# Fitting a minibinder to a thioesterase domain

A phenylalanine on one of the target's helices lies against three strands of the starting binder. The target is a thioesterase domain-containing protein, and the binder is a 67-residue miniprotein. Every structure here is computed rather than measured, as is every verdict on whether a change helps binding, harms it or leaves it alone.

Target: MSTSLHNFMRQTVENLPHCKKLGLRFEGLSQGQGCMFLQPRAELVCNKEKNLLHSAIVTTLLDTLCGTVASSVYPEGRTVATLDLRLDHLRSIKGDQTLYGRAECFHFNEDVAYVRSWAWQGDESHKIATATGTFKTNGTFQLQLDGESS

Starting design: GFRIRERDLKRILGLPPDTPIEVEQKEQDGVVVANVRDPDGNEYVVSVLYEPDTLEVKAVMAFYEPN

Predicted complex (target, then binder):
Amino acid sequence: MSTSLHNFMRQTVENLPHCKKLGLRFEGLSQGQGCMFLQPRAELVCNKEKNLLHSAIVTTLLDTLCGTVASSVYPEGRTVATLDLRLDHLRSIKGDQTLYGRAECFHFNEDVAYVRSWAWQGDESHKIATATGTFKTNGTFQLQLDGESS
Amino acid sequence: GFRIRERDLKRILGLPPDTPIEVEQKEQDGVVVANVRDPDGNEYVVSVLYEPDTLEVKAVMAFYEPN
């Protein structure tokens, strides 16, 4: 497995505007598996009395992670589109603990990848949310770059 | 520097071929990143990994940015 490809994928995703806004980072990424995290910050808190983050944060984390993991099962990191993503919210997101997510692709073929994932804080057994998704690959792209080396 | 052709950006993103798009692209260290906006204001990012010595395209990623 080329570490250059997965380094490209991690860096690409971490530099997406929504990932920068939330502080989403990869802890690891390999073929069909990945882990992301974010550190809570005051501007992410939506309930100051209970010190809780907005639930959309875990939705964004798991959607981003699952899509990246789906793409990672193909050698060229094929583009994918979400066909379905079902997310179950289990617990509130505390504003003083790192939020983690892990995903694994548990089946794929030429057209579709199937990914399951979960998020936690503290002990991984204490789930904040789970998500299962189906992702359609757009196939391989034959590209020629335009322009010249300068 | 190197850039992704607009027709290829539309094909990768699933946009109709005659869709006008606004594109800004940057190239660095064997990667081209295109930021794309369509007429409806939707935003996309396309990244291409290529081999500088041969110009072989090694990977393509595409994302729809939530607003």

That phenylalanine is the target's F8. The site also includes the target's H18, its T79 loop and its tail from F141 onward. Each step alters the working design, meaning the best binder so far.

## The ends of the interface

Binder F2 rests on the target's tail at L145 and G147 to S149, while binder F63 covers target T12, V13 and L16. What does F2L+F63P do? Predicted affinity stays about the same, and the starting design is retained. L2 gives up G147 but forms a backbone hydrogen bond with E148, and P63 loses V13. Gains and losses may offset each other.

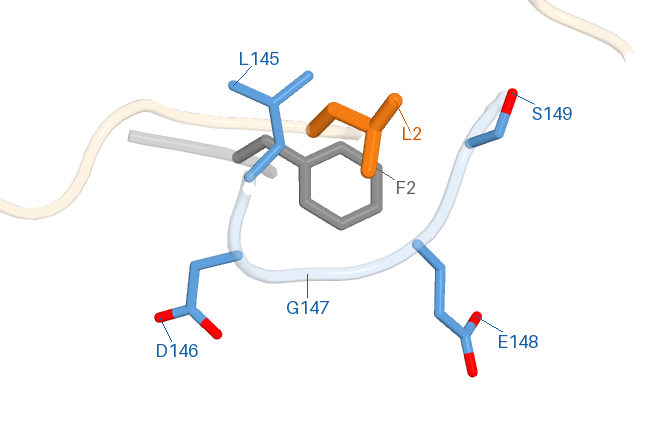
F2L is shown beside target L145 to S149, with the old side chain gray, the new one orange and the target's residues blue. These views use one predicted model apiece and draw its polar contacts as dashes; the discussion ignores those that don't recur across predictions.

Binder R11 touches target F141 and hydrogen-bonds to the Q142 backbone, and binder A59 meets target F8. How does R11H+A59H+F63Y fare, with the ring over target V13 and L16 also replaced? The calculation favors it, and it becomes the working design. H11 keeps only F141, H59 adds target L5, and Y63 trades the T12 contact for a hydrogen bond to target T68. A larger side chain at 59 and a hydroxyl at 63 could both help, but neither is tested alone.

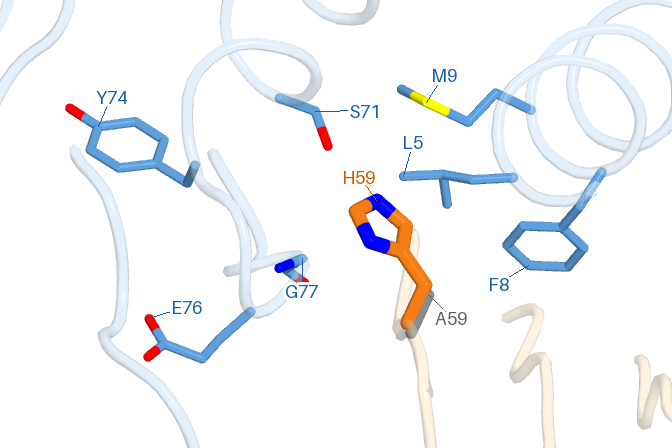
A59H is shown among target L5, F8, M9, S71 and G77.

Binder V32 touches target L145, while binder E65 lies against target P17 and hydrogen-bonds to both the backbone and side chain of H18. What about V32Y+E65A? This is expected to be a weaker binder and is dropped. Y32 finds no lasting partner, and A65 retains only P17. A methyl group cannot replace a carboxylate's hydrogen bonds, though either change could explain the decline.

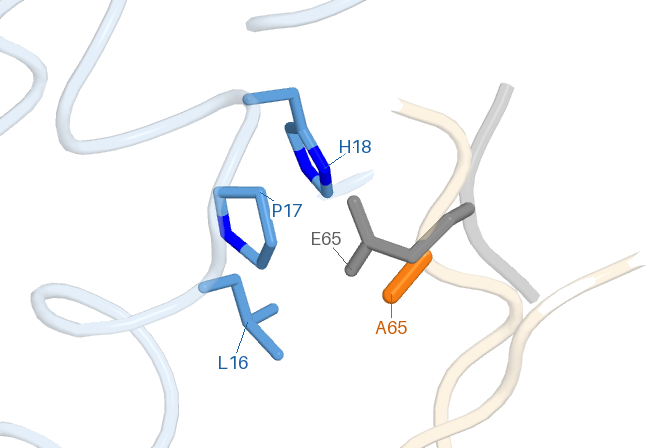
E65A is shown next to target L16, P17 and H18.

Suppose F2M+M61S replaces both the ring on target L145 and G147 and the methionine on target F8, M9 and T12. What follows? Predicted affinity is far lower, so the working design stands. The variant cannot be placed reliably on the target. One possibility is that small, polar serine leaves a hydrophobic patch unfilled.

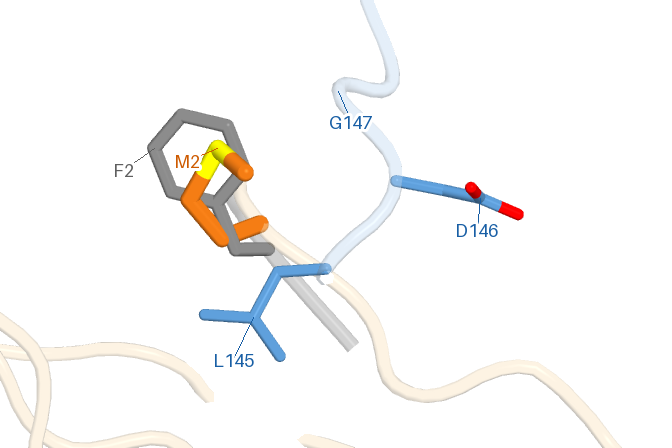
F2M is shown with target L145, D146 and G147.

Binder D8 contacts target F141 and L143, and binder Y63 contacts target V13, L16 and T68. Where does D8E+Y63R lead? It is strongly disfavored and is discarded. With no trustworthy model of the complex, we can only suspect that charged arginine suits this partly hydrophobic spot poorly. The longer acid at 8 may matter too.

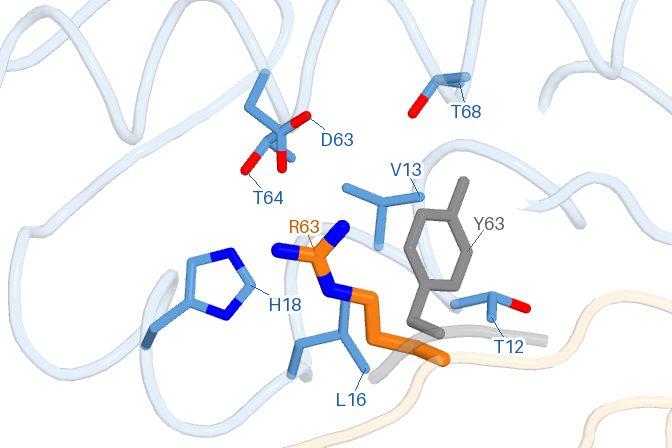
Y63R is shown amid target V13, L16, H18, D63 and T68.

Binder L49 sits on target L5 and F8, and binder Y50 on target L145. What happens with L49V+Y50I+E65A, which also replaces the glutamate at target H18? A much weaker binder is expected, and none of the changes is kept. The binding arrangement becomes uncertain. Trimming two hydrophobic side chains may compound the loss of the carboxylate.

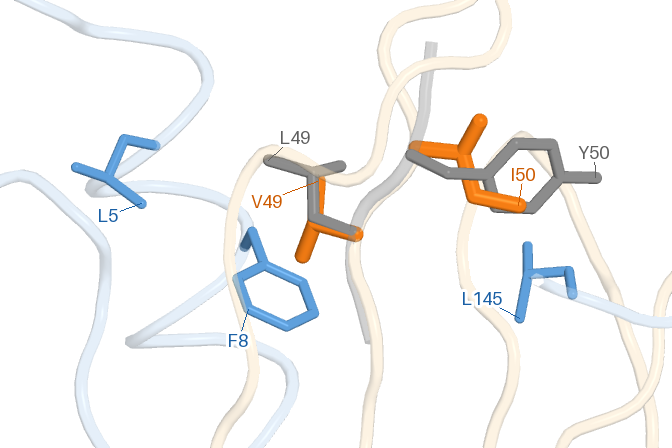
L49V+Y50I is laid onto the earlier design's pose, near target L5, F8 and L145.

And F2L+E65R, which alters the contacts with target L145 and G147 along with those at target P17 and H18? Predicted affinity falls sharply, and the pair is set aside. L2 still reaches L145, but R65 has no stable hold on the target. Since F2L was tolerated earlier, albeit in different company, the charge reversal at 65 is the likelier cause.

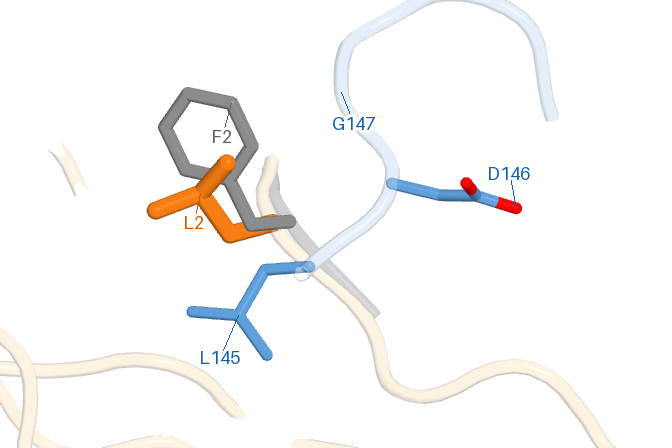
F2L is shown alongside target L145, D146 and G147.

Binder G1 makes a backbone hydrogen bond with target E148. Does giving it a side chain, G1Y, matter? The calculation sees little difference, so glycine stays. Y1 keeps that bond, leans on target E148 and S149, and bonds to the S150 backbone. Contacts at the tip of a possibly mobile tail may be worth little.

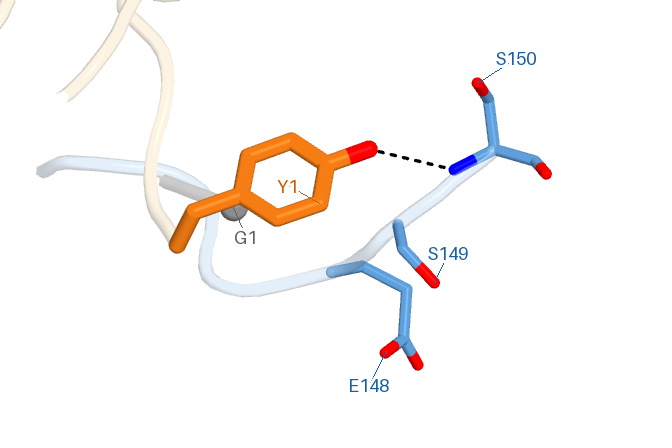
G1Y is shown by target E148, S149 and S150.

## Along the binder's fourth strand

Binder H11 touches target F141, and binder V60 touches target T79. What would you expect of H11M+V60H? It is disfavored and goes no further. M11 still meets F141, whereas H60 only grazes its surroundings, including T79. This suggests that a polar ring fits here less well than compact valine.

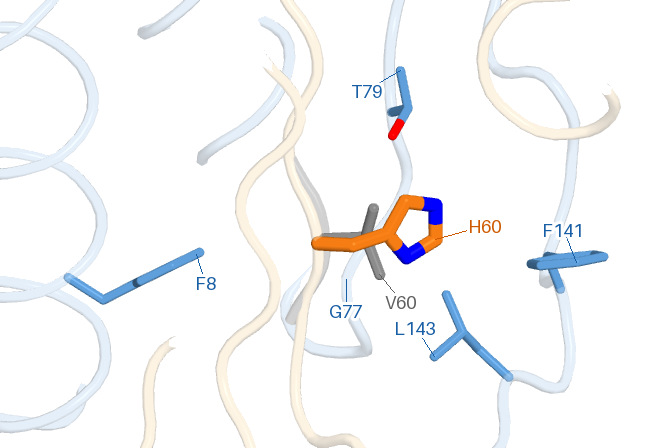
V60H is shown among target F8, G77, T79, F141 and L143.

Binder I4 skims target L143 and L145, binder N35 has no regular target partner, and binder H59 rests on target L5 and F8. How about I4V+N35T+H59Y? Predicted affinity is essentially unchanged, and the working design remains. V4 and T35 make little or no contact. Y59 adds target M9, E76 and G77 and bonds to the backbones of S71 and Y74. Losses elsewhere, such as binder L49 leaving target L5, may cancel that gain.

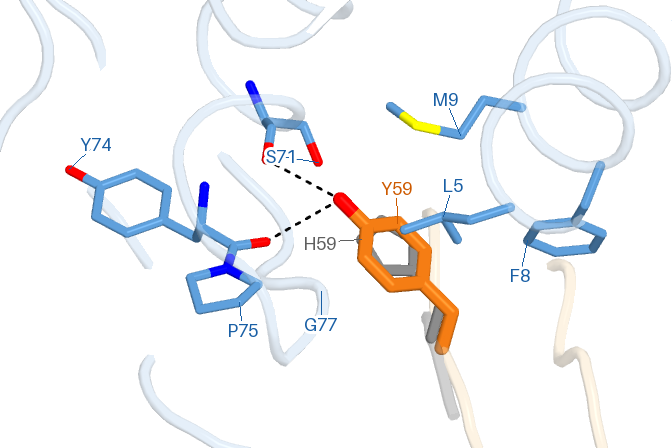
H59Y is shown with target L5, F8, M9, S71, Y74 and G77.

Just past the strand, binder P66 leans on target H18. What does P66V bring? Lower predicted affinity, so proline is kept. V66 makes no sustained contact, and neighbouring E65 no longer nestles against H18. Proline's rigid ring probably helps hold this loop in position.

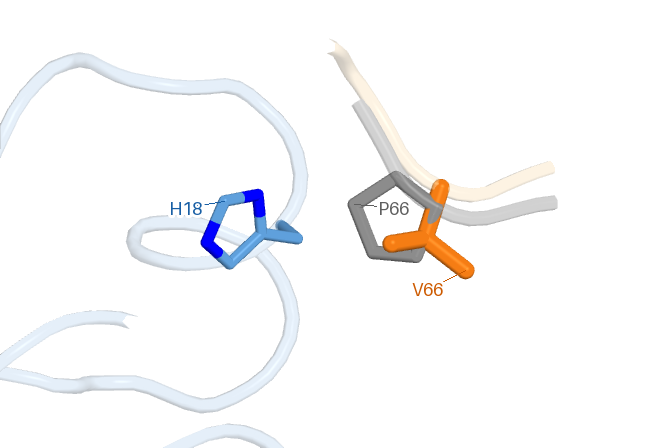
P66V is shown beside target H18.

Binder Y64 only brushes target H18. What comes of Y64H? The variant is expected to be a stronger binder and becomes the working design. H64 has no consistent contact with the target, so the contacts do not explain the gain.

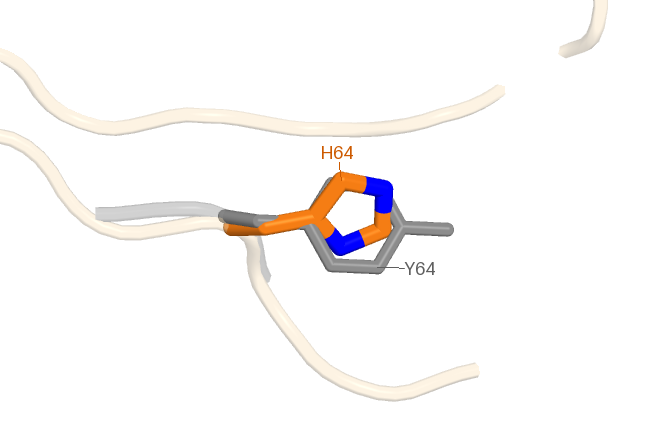
Y64H is shown with no target residue near enough to draw.

Binder M61 lies on target F8, M9 and T12. How does the similarly sized glutamine of M61Q compare? The calculation disfavors it heavily, and methionine stays. Q61 touches the same residues, which points to chemistry as the cause. Burying an amide probably costs hydrogen bonds to water that this patch cannot repay, a reading that also fits the earlier serine.

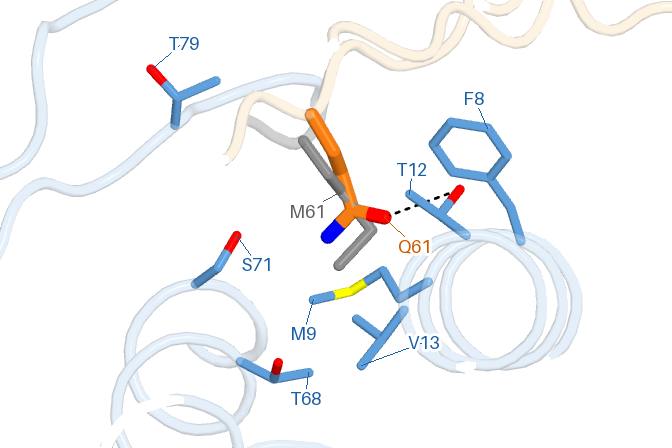
M61Q is shown against target F8, M9 and T12.

## Around the target's F8 and T79

Binder L49 covers target L5 and F8, while binder K58 hardly reaches target S4 and P75 to G77. What is the effect of L49K+K58E? Predicted affinity drops, and the pair is not adopted. K49 keeps F8 but loses L5, and E58 just grazes target E76. A charge beside those hydrophobic residues is a plausible cause.

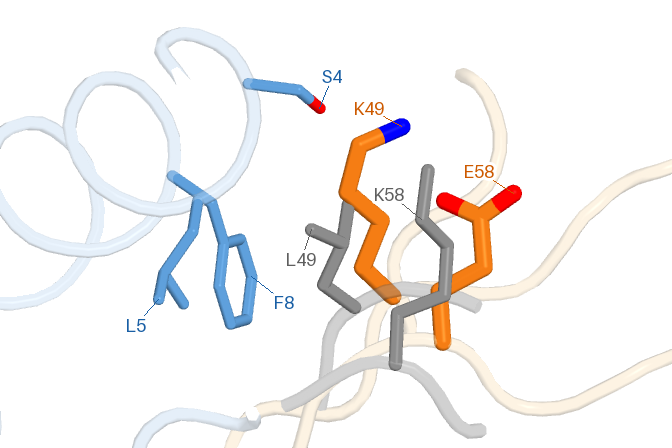
L49K+K58E is shown near target S4, L5 and F8.

Binder V60 now contacts target G77 and T79. What does one more carbon, V60I, do? A weaker binder is expected, so valine remains. I60 keeps T79 and reaches target F141 and L143, but leaves G77. Binder I12 also loses target T79, and binder H59 loses a hydrogen bond to target S71. As with histidine, the larger side chain may fit poorly in limited space.

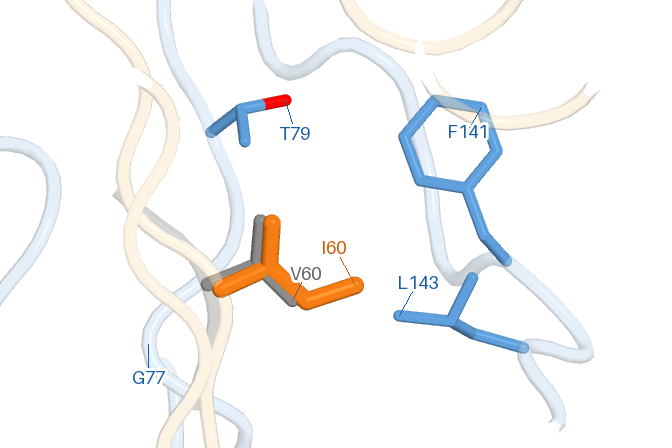
V60I is shown among target G77, T79, F141 and L143.

On the binder's helix, I12 meets target T79 and F141. How does I12M+K58E fare, with the lysine near target S4 and E76 again replaced? It is favored by the calculation, and both changes are kept. M12 adds target L143, E58 remains peripheral, and binder H59 gains a bond to the target's S71 backbone while losing G77. Methionine's flexible reach may be what helps, although K58E could contribute.

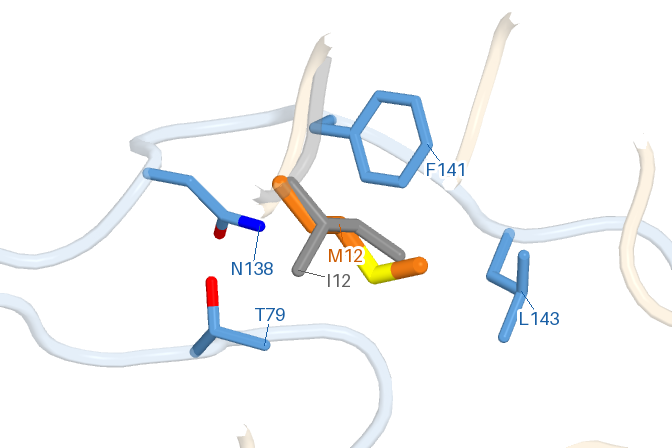
I12M is shown with target T79, N138, F141 and L143.

## The whole interface

The best design carries R11H+I12M+K58E+A59H+F63Y+Y64H. Its predicted affinity is far higher than that of the start, and its interface is modelled with confidence.

Final design: GFRIRERDLKHMLGLPPDTPIEVEQKEQDGVVVANVRDPDGNEYVVSVLYEPDTLEVEHVMAYHEPN

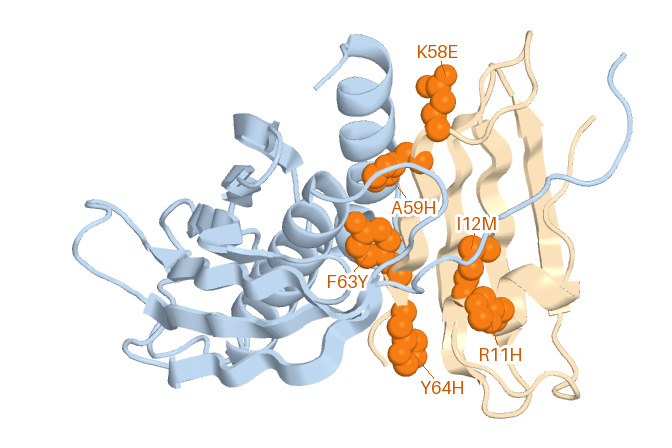
The final complex shows the target in pale blue and the binder in pale orange, with side chains that differ from the start as orange spheres.

So what does this target want? The predictions favor hydrophobic cover for its F8 helix, most clearly from binder M61 and probably from L49. Nearby they favor rings that can also hydrogen-bond, with binder H59 at target S71 and binder Y63 at target T68, although these arrived together. Around target T79, they prefer a compact valine at binder position 60, and the best design bridges to target F141 and L143 with a flexible methionine at 12. At target H18, they favor a carboxylate at binder position 65 followed by proline at 66.

The predictions argue against polar side chains at 61, extra bulk at 60 and, on the evidence of combined changes, positive charges at 49, 63 and 65. Added contacts with the tip of the target's tail bring no clear predicted benefit.